These notes follow an antibody Fv, one heavy and one light variable domain, as it was changed step by step against gamma-glutamylcyclotransferase from Clostridiaceae. All the binding effects described here are computational predictions, as are the structures; nothing was measured in a laboratory, so whether any of these designs truly binds is unknown.

Target sequence: MTQKIFVYGSLMKGFFNYNNYLKDKIKSRKLAKVKGELYHLDNKGYPALLEGDDDVFGELIEIEDFDKNLVSLDTLEGYIEKNSELNEYNRVIKDIKLLDNEKILKAYVYSFNLKNIQNRNAKKTYIPSGSWREYMKVKSKRVI

Starting design, heavy chain then light chain: VH: DVQLQESGPGLVKPSQSLSLTCTVTGYSTDSDYDVNWIRQFPGNKLEWMGYISLYLRTYYNPSLKSRISITRDTSKNQFFLQLNSVTTEDTATYYCAIEDIDFQYWGQGTLVTVSA VL: DIVLTQSPTIMSVSPGEKVTLTCSASSSVSSYGLYWYQQKPGSSPKVWIYSGSSLASGVPARFSGSGSGTSYSLTISSMEAEDAASYFCLQVTVGGGTFGGGTKLELK

In silico complex, binder last:
């Protein structure tokens, strides 16, 4: 059982969901990466993580009141229940590598659900660098 | 308040290496920012040299790519520029700058003169 | 290999006049990656306009930025003495950046 979450998109520090969902609730925050393929959802303005062999960069977080705050994050990410085709994102457990010491930990990750028909039709742009933070430097302002 | 300070030798001989340190204060040691190196030549032309990301990835100006190295020591909030095989045309004021969302903070700059 | 051209190199303007500074790119650039910097003698450059048109904190409302593609402008609706400075445009891409040559704005 893990009480850690890997975030790679709008929930990262400096992005538009951080203040409403994570600010003042963080017990620890470390830079980390996960294996996958990262895309930007062109019409949505937030990223999608799919299976793959790229390094995808983000943040490993531990939050206060984990069970209560996990419900809020599930709602934001459109996670309804395990294996539902209605999920926008699936909450799964993946191996996460810390950047500072290369230690591998298990954490929850919200992966884009291709069983959802709306997602299969979503227009998306591949991010070869694996960094949504880097991709967004020239796409929009971030909240400070 | 965030502050950046460039430091290093003000005089470097041709064919040697230029080495500078950027020290960041007023930010957390978790290092959530990219650090850019920019130089300004006599005559005021600005040149972006490169940056190191918070994920330790480096990006360099193609014109400098064979000669430049940018590294960081996160334990001390210090960032390093090395430029090899310098010539008098590398004489400039060297700045470090933090790039986060809005590219907000620059150091005061340090003049490096390349002269025999 | 994008080149940013700023013209003129020097511009002299009387108080109260409208000022338009231009930045021309050799190929199309994203406005979100287009920045303007103000620099006064003895100081480092300061971000003045970001994402093509957004004013940095503390920048007077008389400043504006506009443009797209290969043509961008910084406008001062009414010149004031404190606006005398050098102005540089910058384009940023993922993993890159290029400055324009600058325009020195002087008060007549």
């Amino acid at each position: 059982m893990t009480q850690k979450i890997f975030v790679y998109g709008s929930l990262m520090k400096g992005f538009f969901n951080y203040n409403n969902y994570l600010k003042d609730k963080i017990k620890s925050r470390k830079l980390a990466k996960v294996k996958g393929e990262l895309y930007h959802l062109d019409n949505k303005g937030y990223p999608a993580l799919l299976e793959g062999d790229d390094d995808v960069f983000g943040e490993l977080i531990e939050i206060e009141d984990f069970d209560k705050n996990l419900v809020s994050l599930d709602t934001l990410e459109g996670y309804i229940e395990k294996n539902s085709e209605l999920n926008e994102y699936n909450r799964v457990i993946k191996d996460i590598k810390l950047l500072d010491n290369e230690k591998i930990l298990k954490a929850y990750v919200y992966s884009f659900n291709l069983k959802n028909i709306q997602n299969r039709n979503a227009k998306k742009t591949y991010i070869p660098s694996g960094s949504w933070r880097e991709y967004m430097k020239v796409k929009s302002k971030r909240v400070i | 308040d965030v502050q950046l300070q460039e430091s290093g030798p003000g005089l470097v001989k041709p064919s040697q290496s230029l080495s500078l340190t950027c020290t960041v204060t007023g930010y957390s040691t978790d290092s959530d920012y990219d650090v850019n190196w920019i130089r300004q030549f006599p005559g005021n032309k600005l040149e972006w040299m490169g940056y190191i990301s918070l994920y330790l990835r480096t990006y360099y100006n193609p014109s400098l790519k064979s000669r430049i190295s940018i590294t960081r020591d996160t334990s001390k909030n210090q960032f390093f520029l090395q430029l090899n095989s310098v010539t008098t045309e590398d004489t400039a004021t060297y700045y470090c700058a933090i790039e986060d969302i809005d590219f907000q903070y620059w150091g005061q700059g340090t003049l490096v003169t390349v002269s025999a | 290999d994008i080149v940013l051209t700023q013209s003129p190199t020097i511009m002299s303007v009387s108080p109260g006049e409208k000022v338009t500074l231009t930045c021309s790119a050799s190929s199309s650039v994203s406005s979100y990656g287009l920045y303007w910097y103000q620099q006064k003698p003895g100081s480092s450059p300061k971000v003045w306009i970001y994402s093509g048109s957004s004013l940095a904190s503390g920048v007077p409302a008389r400043f504006s930025g506009s443009g797209s593609g290969t043509s961008y402008s910084l406008t001062i609706s009414s010149m004031e003495a404190e606006d005398a400075a050098s102005y540089f445009c910058l384009q940023v891409t993922v993993g890159g950046g290029t400055f324009g040559g600058g325009t020195k704005l002087e008060l007549k």

Residues were numbered sequentially along each chain. The starting design sat on a strongly basic face of the target, built from a helix around R133 and K137, the tail from V138 to I144, and nearby strands and loops. Heavy D32 and D34 (CDR-H1) and E99 (CDR-H3) formed salt bridges with the target's R29, R133 and K137. Heavy L54 and Y55 (CDR-H2) covered its L31, F57, L99, S131 and R133, while heavy I101 (CDR-H3) rested on G14. The light chain covered the tail, chiefly through Y32 and Y50. Each candidate below was compared with the baseline, the best design so far, and replaced it only if it scored better.

The first candidate carried two substitutions: Y to G at heavy position 55 and Y to A at light position 32. It was far inferior to the baseline by the score, so the baseline stayed. Heavy Y55 had lain against the target's F57, L99 and S131, and light Y32 against V138, K139 and S140. The model could not place the new complex reliably, so no new contacts could be read. Two aromatic side chains were lost at once, which probably removed much contact area, but their shares could not be separated.

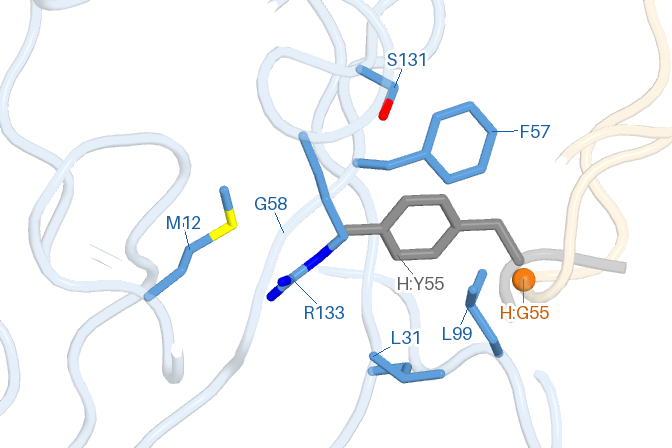
Heavy Y to G at position 55, with the target's M12, L31, F57, G58, L99, S131 and R133; the old side chain is gray, the new one orange and the target's residues blue. Only one of the repeated predictions is pictured each time, with dashes for its possible hydrogen bonds; the text follows the consensus of the predictions, so the two can differ.

Next came D to E at heavy position 32, in CDR-H1. In silico, this candidate performed about level with the baseline, which was kept. D32 had formed a salt bridge with the target's R29, and E32 kept it. The longer side chain also reached the target's L31, but it came near its like-charged E59. Those changes may have offset each other.

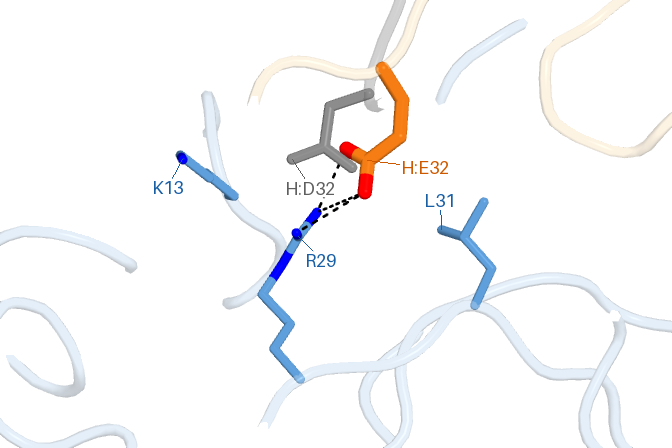
Heavy D to E at position 32, with the target's K13, R29 and L31.

The following candidate had R to Q at heavy position 57, in CDR-H2. It outperformed the baseline in silico and became the new one. R57 had lain against the target's F57 and S129 and hydrogen-bonded to the backbone of S129. Q57 kept the hydrogen bond and the contact with F57. A positive charge was apparently not needed here; a neutral polar side chain did much the same work. Elsewhere, heavy E99 now paired with the target's R142 instead of K137.

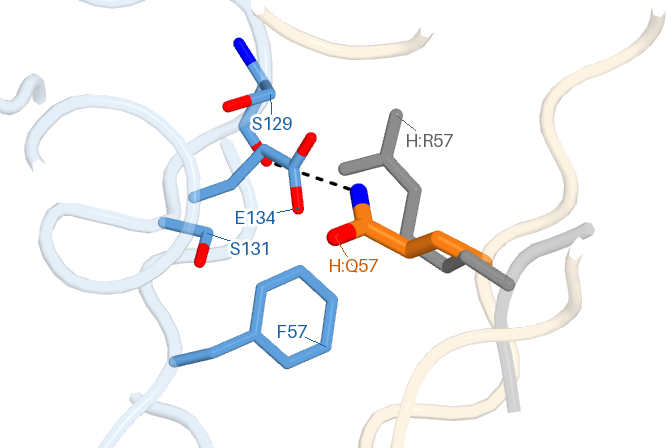
Heavy R to Q at position 57, with the target's F57, S129, S131 and E134.

E to D at heavy position 99, in CDR-H3, was then tried. The candidate was neither a better nor a poorer predicted binder, and the baseline stood. E99 had rested against the target's R142 and formed a salt bridge with it; D99 made salt bridges with both K137 and R142. The negative charge seems to have mattered more than the length of the side chain carrying it.

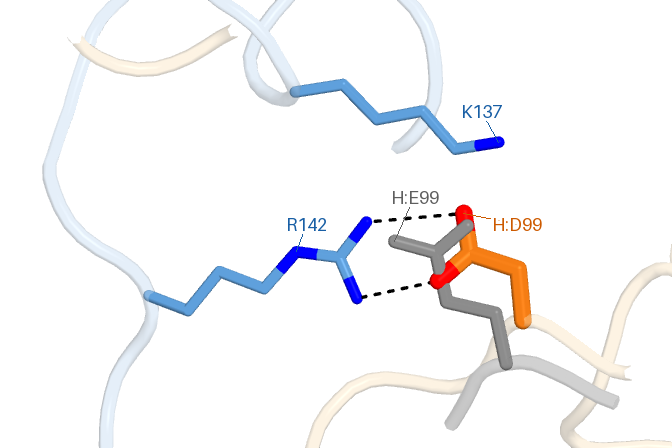
Heavy E to D at position 99, with the target's K137 and R142.

At heavy position 102, also in CDR-H3, D was changed to E. By the score the candidate matched the baseline, which did not change. D102 had only grazed the target's V143 and I144, whereas E102 settled more firmly against I144. Meanwhile light Y50 lost its contact with V143, so any small gain may have been cancelled.

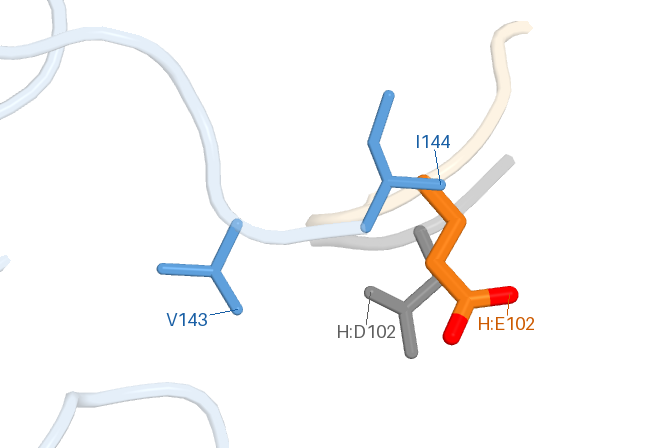
Heavy D to E at position 102, with the target's V143 and I144.

Another candidate paired two light-chain substitutions, Y to H at position 32 (CDR-L1) and T to I at position 93 (CDR-L3). It was a far poorer predicted binder, and the baseline remained. Y32 had covered the target's V138, K139, S140 and K141; H32 kept only K139 and S140. Residue 93 made slight contact at most, before and after. Light Y35 also lost its hydrogen bond to R142. The smaller ring at position 32 may have covered the tail less well, though the pairing left the blame unassigned.

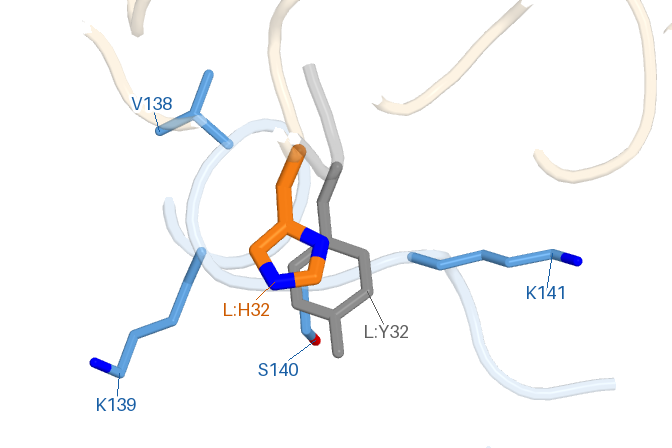
Light Y to H at position 32, with the target's V138, K139, S140 and K141.

The next pair was Y to T at heavy position 55 and S to M at light position 54, in CDR-L2. This candidate underperformed the baseline by a wide margin in silico and was set aside. Y55 had touched the target's F57, L99, S131 and R133, and light S54 had hydrogen-bonded to K141. No dependable placement emerged for the new complex. Threonine is much smaller than tyrosine and has no ring, which may have left that surface uncovered, but the change at light 54 could also have contributed.

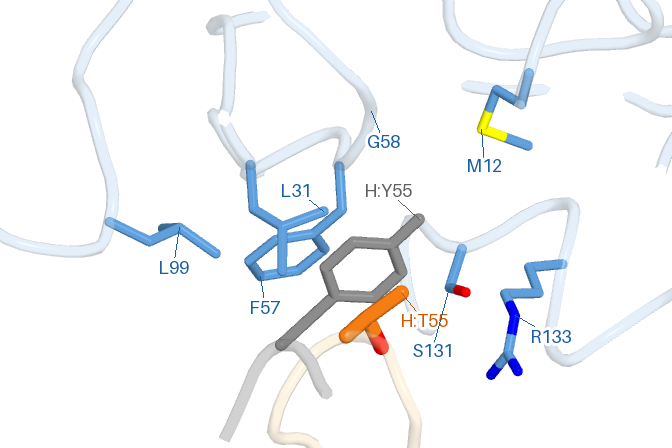
Heavy Y to T at position 55, the variant laid onto the earlier design's pose, with the target's M12, L31, F57, G58, L99, S131 and R133.

Two heavy-chain substitutions followed together: S to T at position 53 (CDR-H2) and F to R at position 103 (CDR-H3). The candidate was superior by the score, and both were carried into the baseline. S53 had made no lasting contact, and T53 just brushed the target's E134. F103 had skimmed I144, while R103 held nothing steadily. These contacts did not explain the gain, nor show which substitution supplied it.

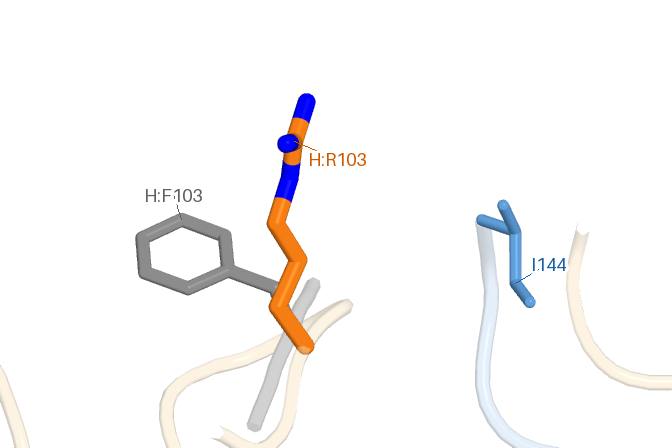
Heavy F to R at position 103, with the target's I144.

Then I to L at heavy position 101 (CDR-H3) was combined with G to Y at light position 95 (CDR-L3). The result was a better predicted binder, and both substitutions joined the baseline. I101 had touched only the target's G14; L101 reached G14, F15, R133 and K137. Light G95 gave up a backbone hydrogen bond to E134, and Y95 made only light contact with P128 and S129. Heavy D30 also gained a salt bridge with K13. The wider nonpolar contact at 101 may have helped, but the pair was never split.

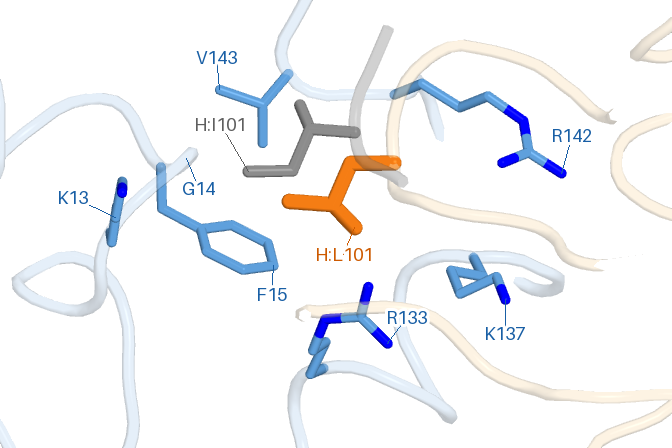
Heavy I to L at position 101, with the target's K13, G14, F15, R133, K137, R142 and V143.

D to E at heavy position 100 (CDR-H3) and T to K at light position 93 were tested together. This candidate was far inferior by the score, and the baseline was retained. D100 had lightly touched the target's R133, K137 and R142, and light T93 had brushed V138; neither replacement held a steady contact. The binder moved on the target, and heavy D32 exchanged its salt bridge with R29 for one with R133. Nothing in the contacts showed which substitution caused the shift.

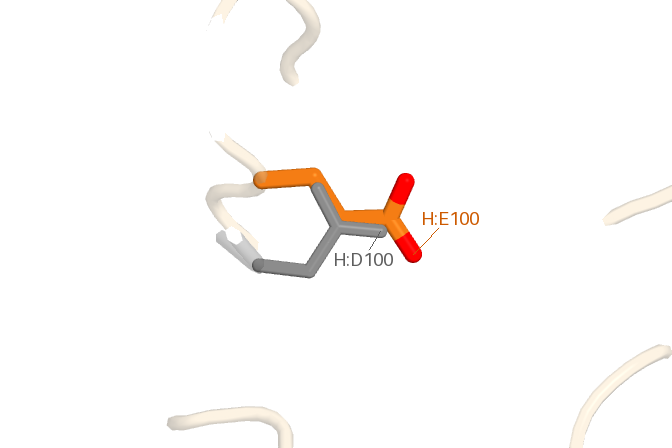
Heavy D to E at position 100, the old binder laid onto the new pose, with no target residue close enough to be drawn.

Another candidate joined E to L at heavy position 99 with Y to W at light position 35, in CDR-L1. It underperformed heavily in silico, leaving the baseline in place. E99 had formed salt bridges with the target's K137 and R142, and light Y35 had hydrogen-bonded to R142. The new complex could not be modelled with confidence. Leucine has no charge to pair with those basic residues, a likely cost, although the tryptophan may have added its own.

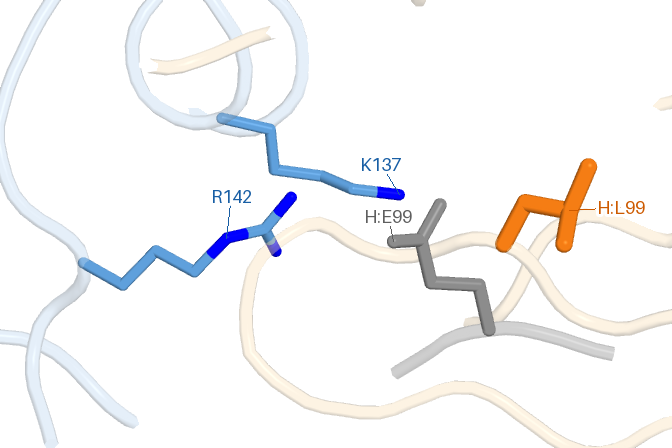
Heavy E to L at position 99, the variant laid onto the earlier design's pose, with the target's K137 and R142.

D to E at heavy position 102 was tried on the current baseline, this time with S to N at light position 54. The score was essentially unchanged, so the baseline held. D102 had lain against the target's I144; E102 met the same residue through a backbone hydrogen bond. Light S54 had held nothing steadily, and N54 only grazed K141. Light S30 lost its hydrogen bond to the backbone of V138. Position 102 appeared to tolerate either acid.

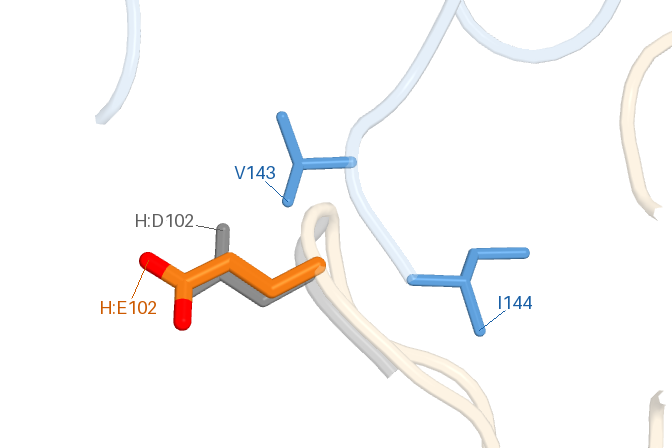
Heavy D to E at position 102, with the target's V143 and I144.

L to E at heavy position 101 was a single substitution. The candidate was a far poorer predicted binder, and the baseline was kept. L101 had covered the target's G14, F15, R133 and K137, but E101 held no steady contact and the binder shifted. Heavy D32 left R29 for R133 and came close to the like-charged E134. A charged side chain was probably a poor substitute for leucine's nonpolar contact with F15.

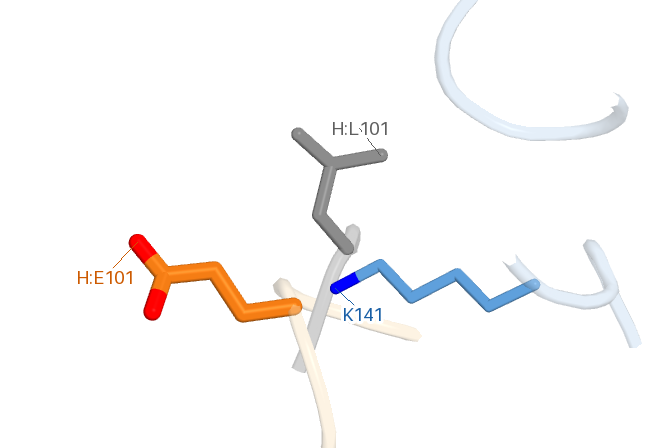
Heavy L to E at position 101, the old binder laid onto the new pose, with the target's K141.

G to K at light position 97, in CDR-L3, came next. The candidate was inferior by the score and was not adopted. Neither G97 nor K97 held the target steadily. Light Y50 gained a hydrogen bond to the backbone of R142, while heavy D30 lost its salt bridge with K13. The contacts did not settle why the score fell.

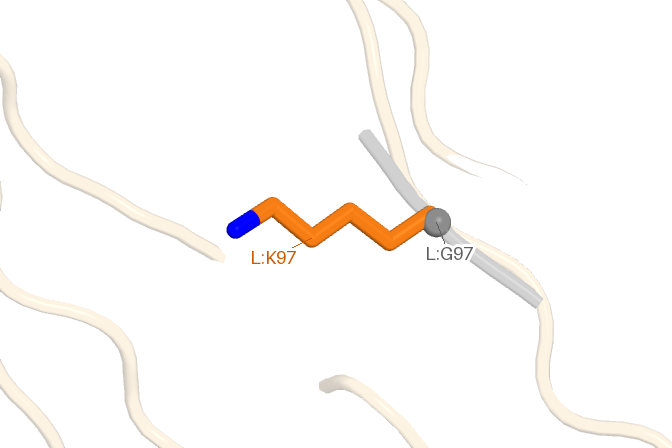
Light G to K at position 97, with no target residue close enough to be drawn.

At heavy position 54, in CDR-H2, L was replaced by A. This candidate underperformed the baseline in silico, and the baseline stayed. L54 had rested on the target's L31 and R133, whereas A54 only skimmed L31. Heavy L101 also lost its contacts with R133 and K137. The smaller side chain probably left part of this surface uncovered.

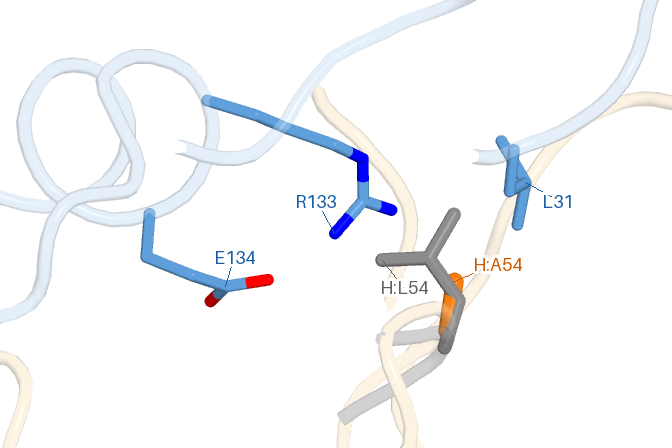
Heavy L to A at position 54, with the target's L31, R133 and E134.

A further candidate combined Y to Q at heavy position 33 (CDR-H1) with Y to D at heavy position 51 (CDR-H2). It was far inferior by the score, and the baseline was unchanged. Y33 had lightly touched the target's R133, and Y51 its E134. The new complex had no trustworthy placement. An acid at 51 might have been repelled by E134, but the two substitutions were not separated.

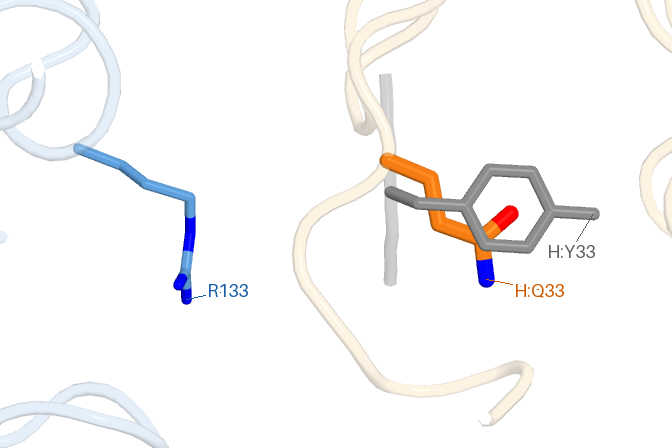
Heavy Y to Q at position 33, with the target's R133.

The overall best was therefore the baseline carrying five substitutions: on the heavy chain, R to Q at position 57, S to T at 53, F to R at 103 and I to L at 101; on the light chain, G to Y at 95. It was far superior to the starting design by the score.

Final design, heavy chain then light chain: VH: DVQLQESGPGLVKPSQSLSLTCTVTGYSTDSDYDVNWIRQFPGNKLEWMGYITLYLQTYYNPSLKSRISITRDTSKNQFFLQLNSVTTEDTATYYCAIEDLDRQYWGQGTLVTVSA VL: DIVLTQSPTIMSVSPGEKVTLTCSASSSVSSYGLYWYQQKPGSSPKVWIYSGSSLASGVPARFSGSGSGTSYSLTISSMEAEDAASYFCLQVTVYGGTFGGGTKLELK

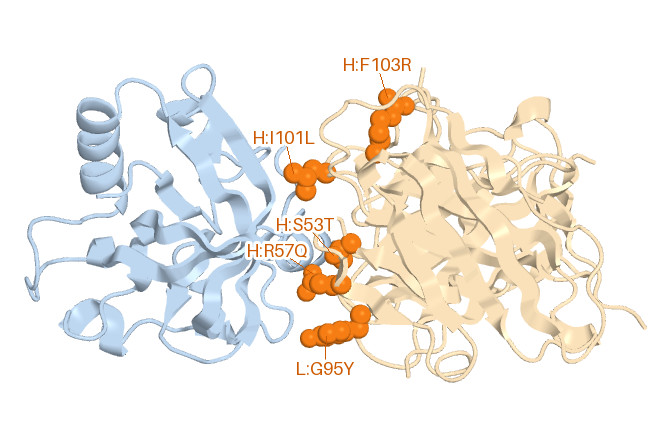
The whole final complex, target pale blue and binder pale orange, with the side chains that differ from the start as orange spheres.

What did this target want from a binder? The predictions favored acids facing its basic surface. At heavy 99, either acid served, while leucine, tested alongside another change, accompanied a heavy loss. Heavy 32 also accepted either acid. Heavy D30 and D34 made salt bridges in the final model but were never varied.

Between those charges, the predictions favored nonpolar and aromatic cover. Heavy 54 needed leucine's bulk more than alanine's small size. Heavy 101 suited leucine and clearly not glutamate; its advantage over isoleucine was less certain, because tyrosine at light 95 came with it. Tyrosine at heavy 55 and light 32 looked important, since every replacement fared far worse, though always with a partner substitution.

At heavy 57, neutral glutamine was favored over arginine. Heavy 102 took either acid with little effect, and the benefit of threonine at heavy 53 with arginine at heavy 103 remained unexplained. The predictions advised against trimming heavy L54, placing an acid at heavy 101 or putting lysine at light 97. They also urged caution about replacing heavy Y33 and Y51 together, or heavy D100 along with light T93.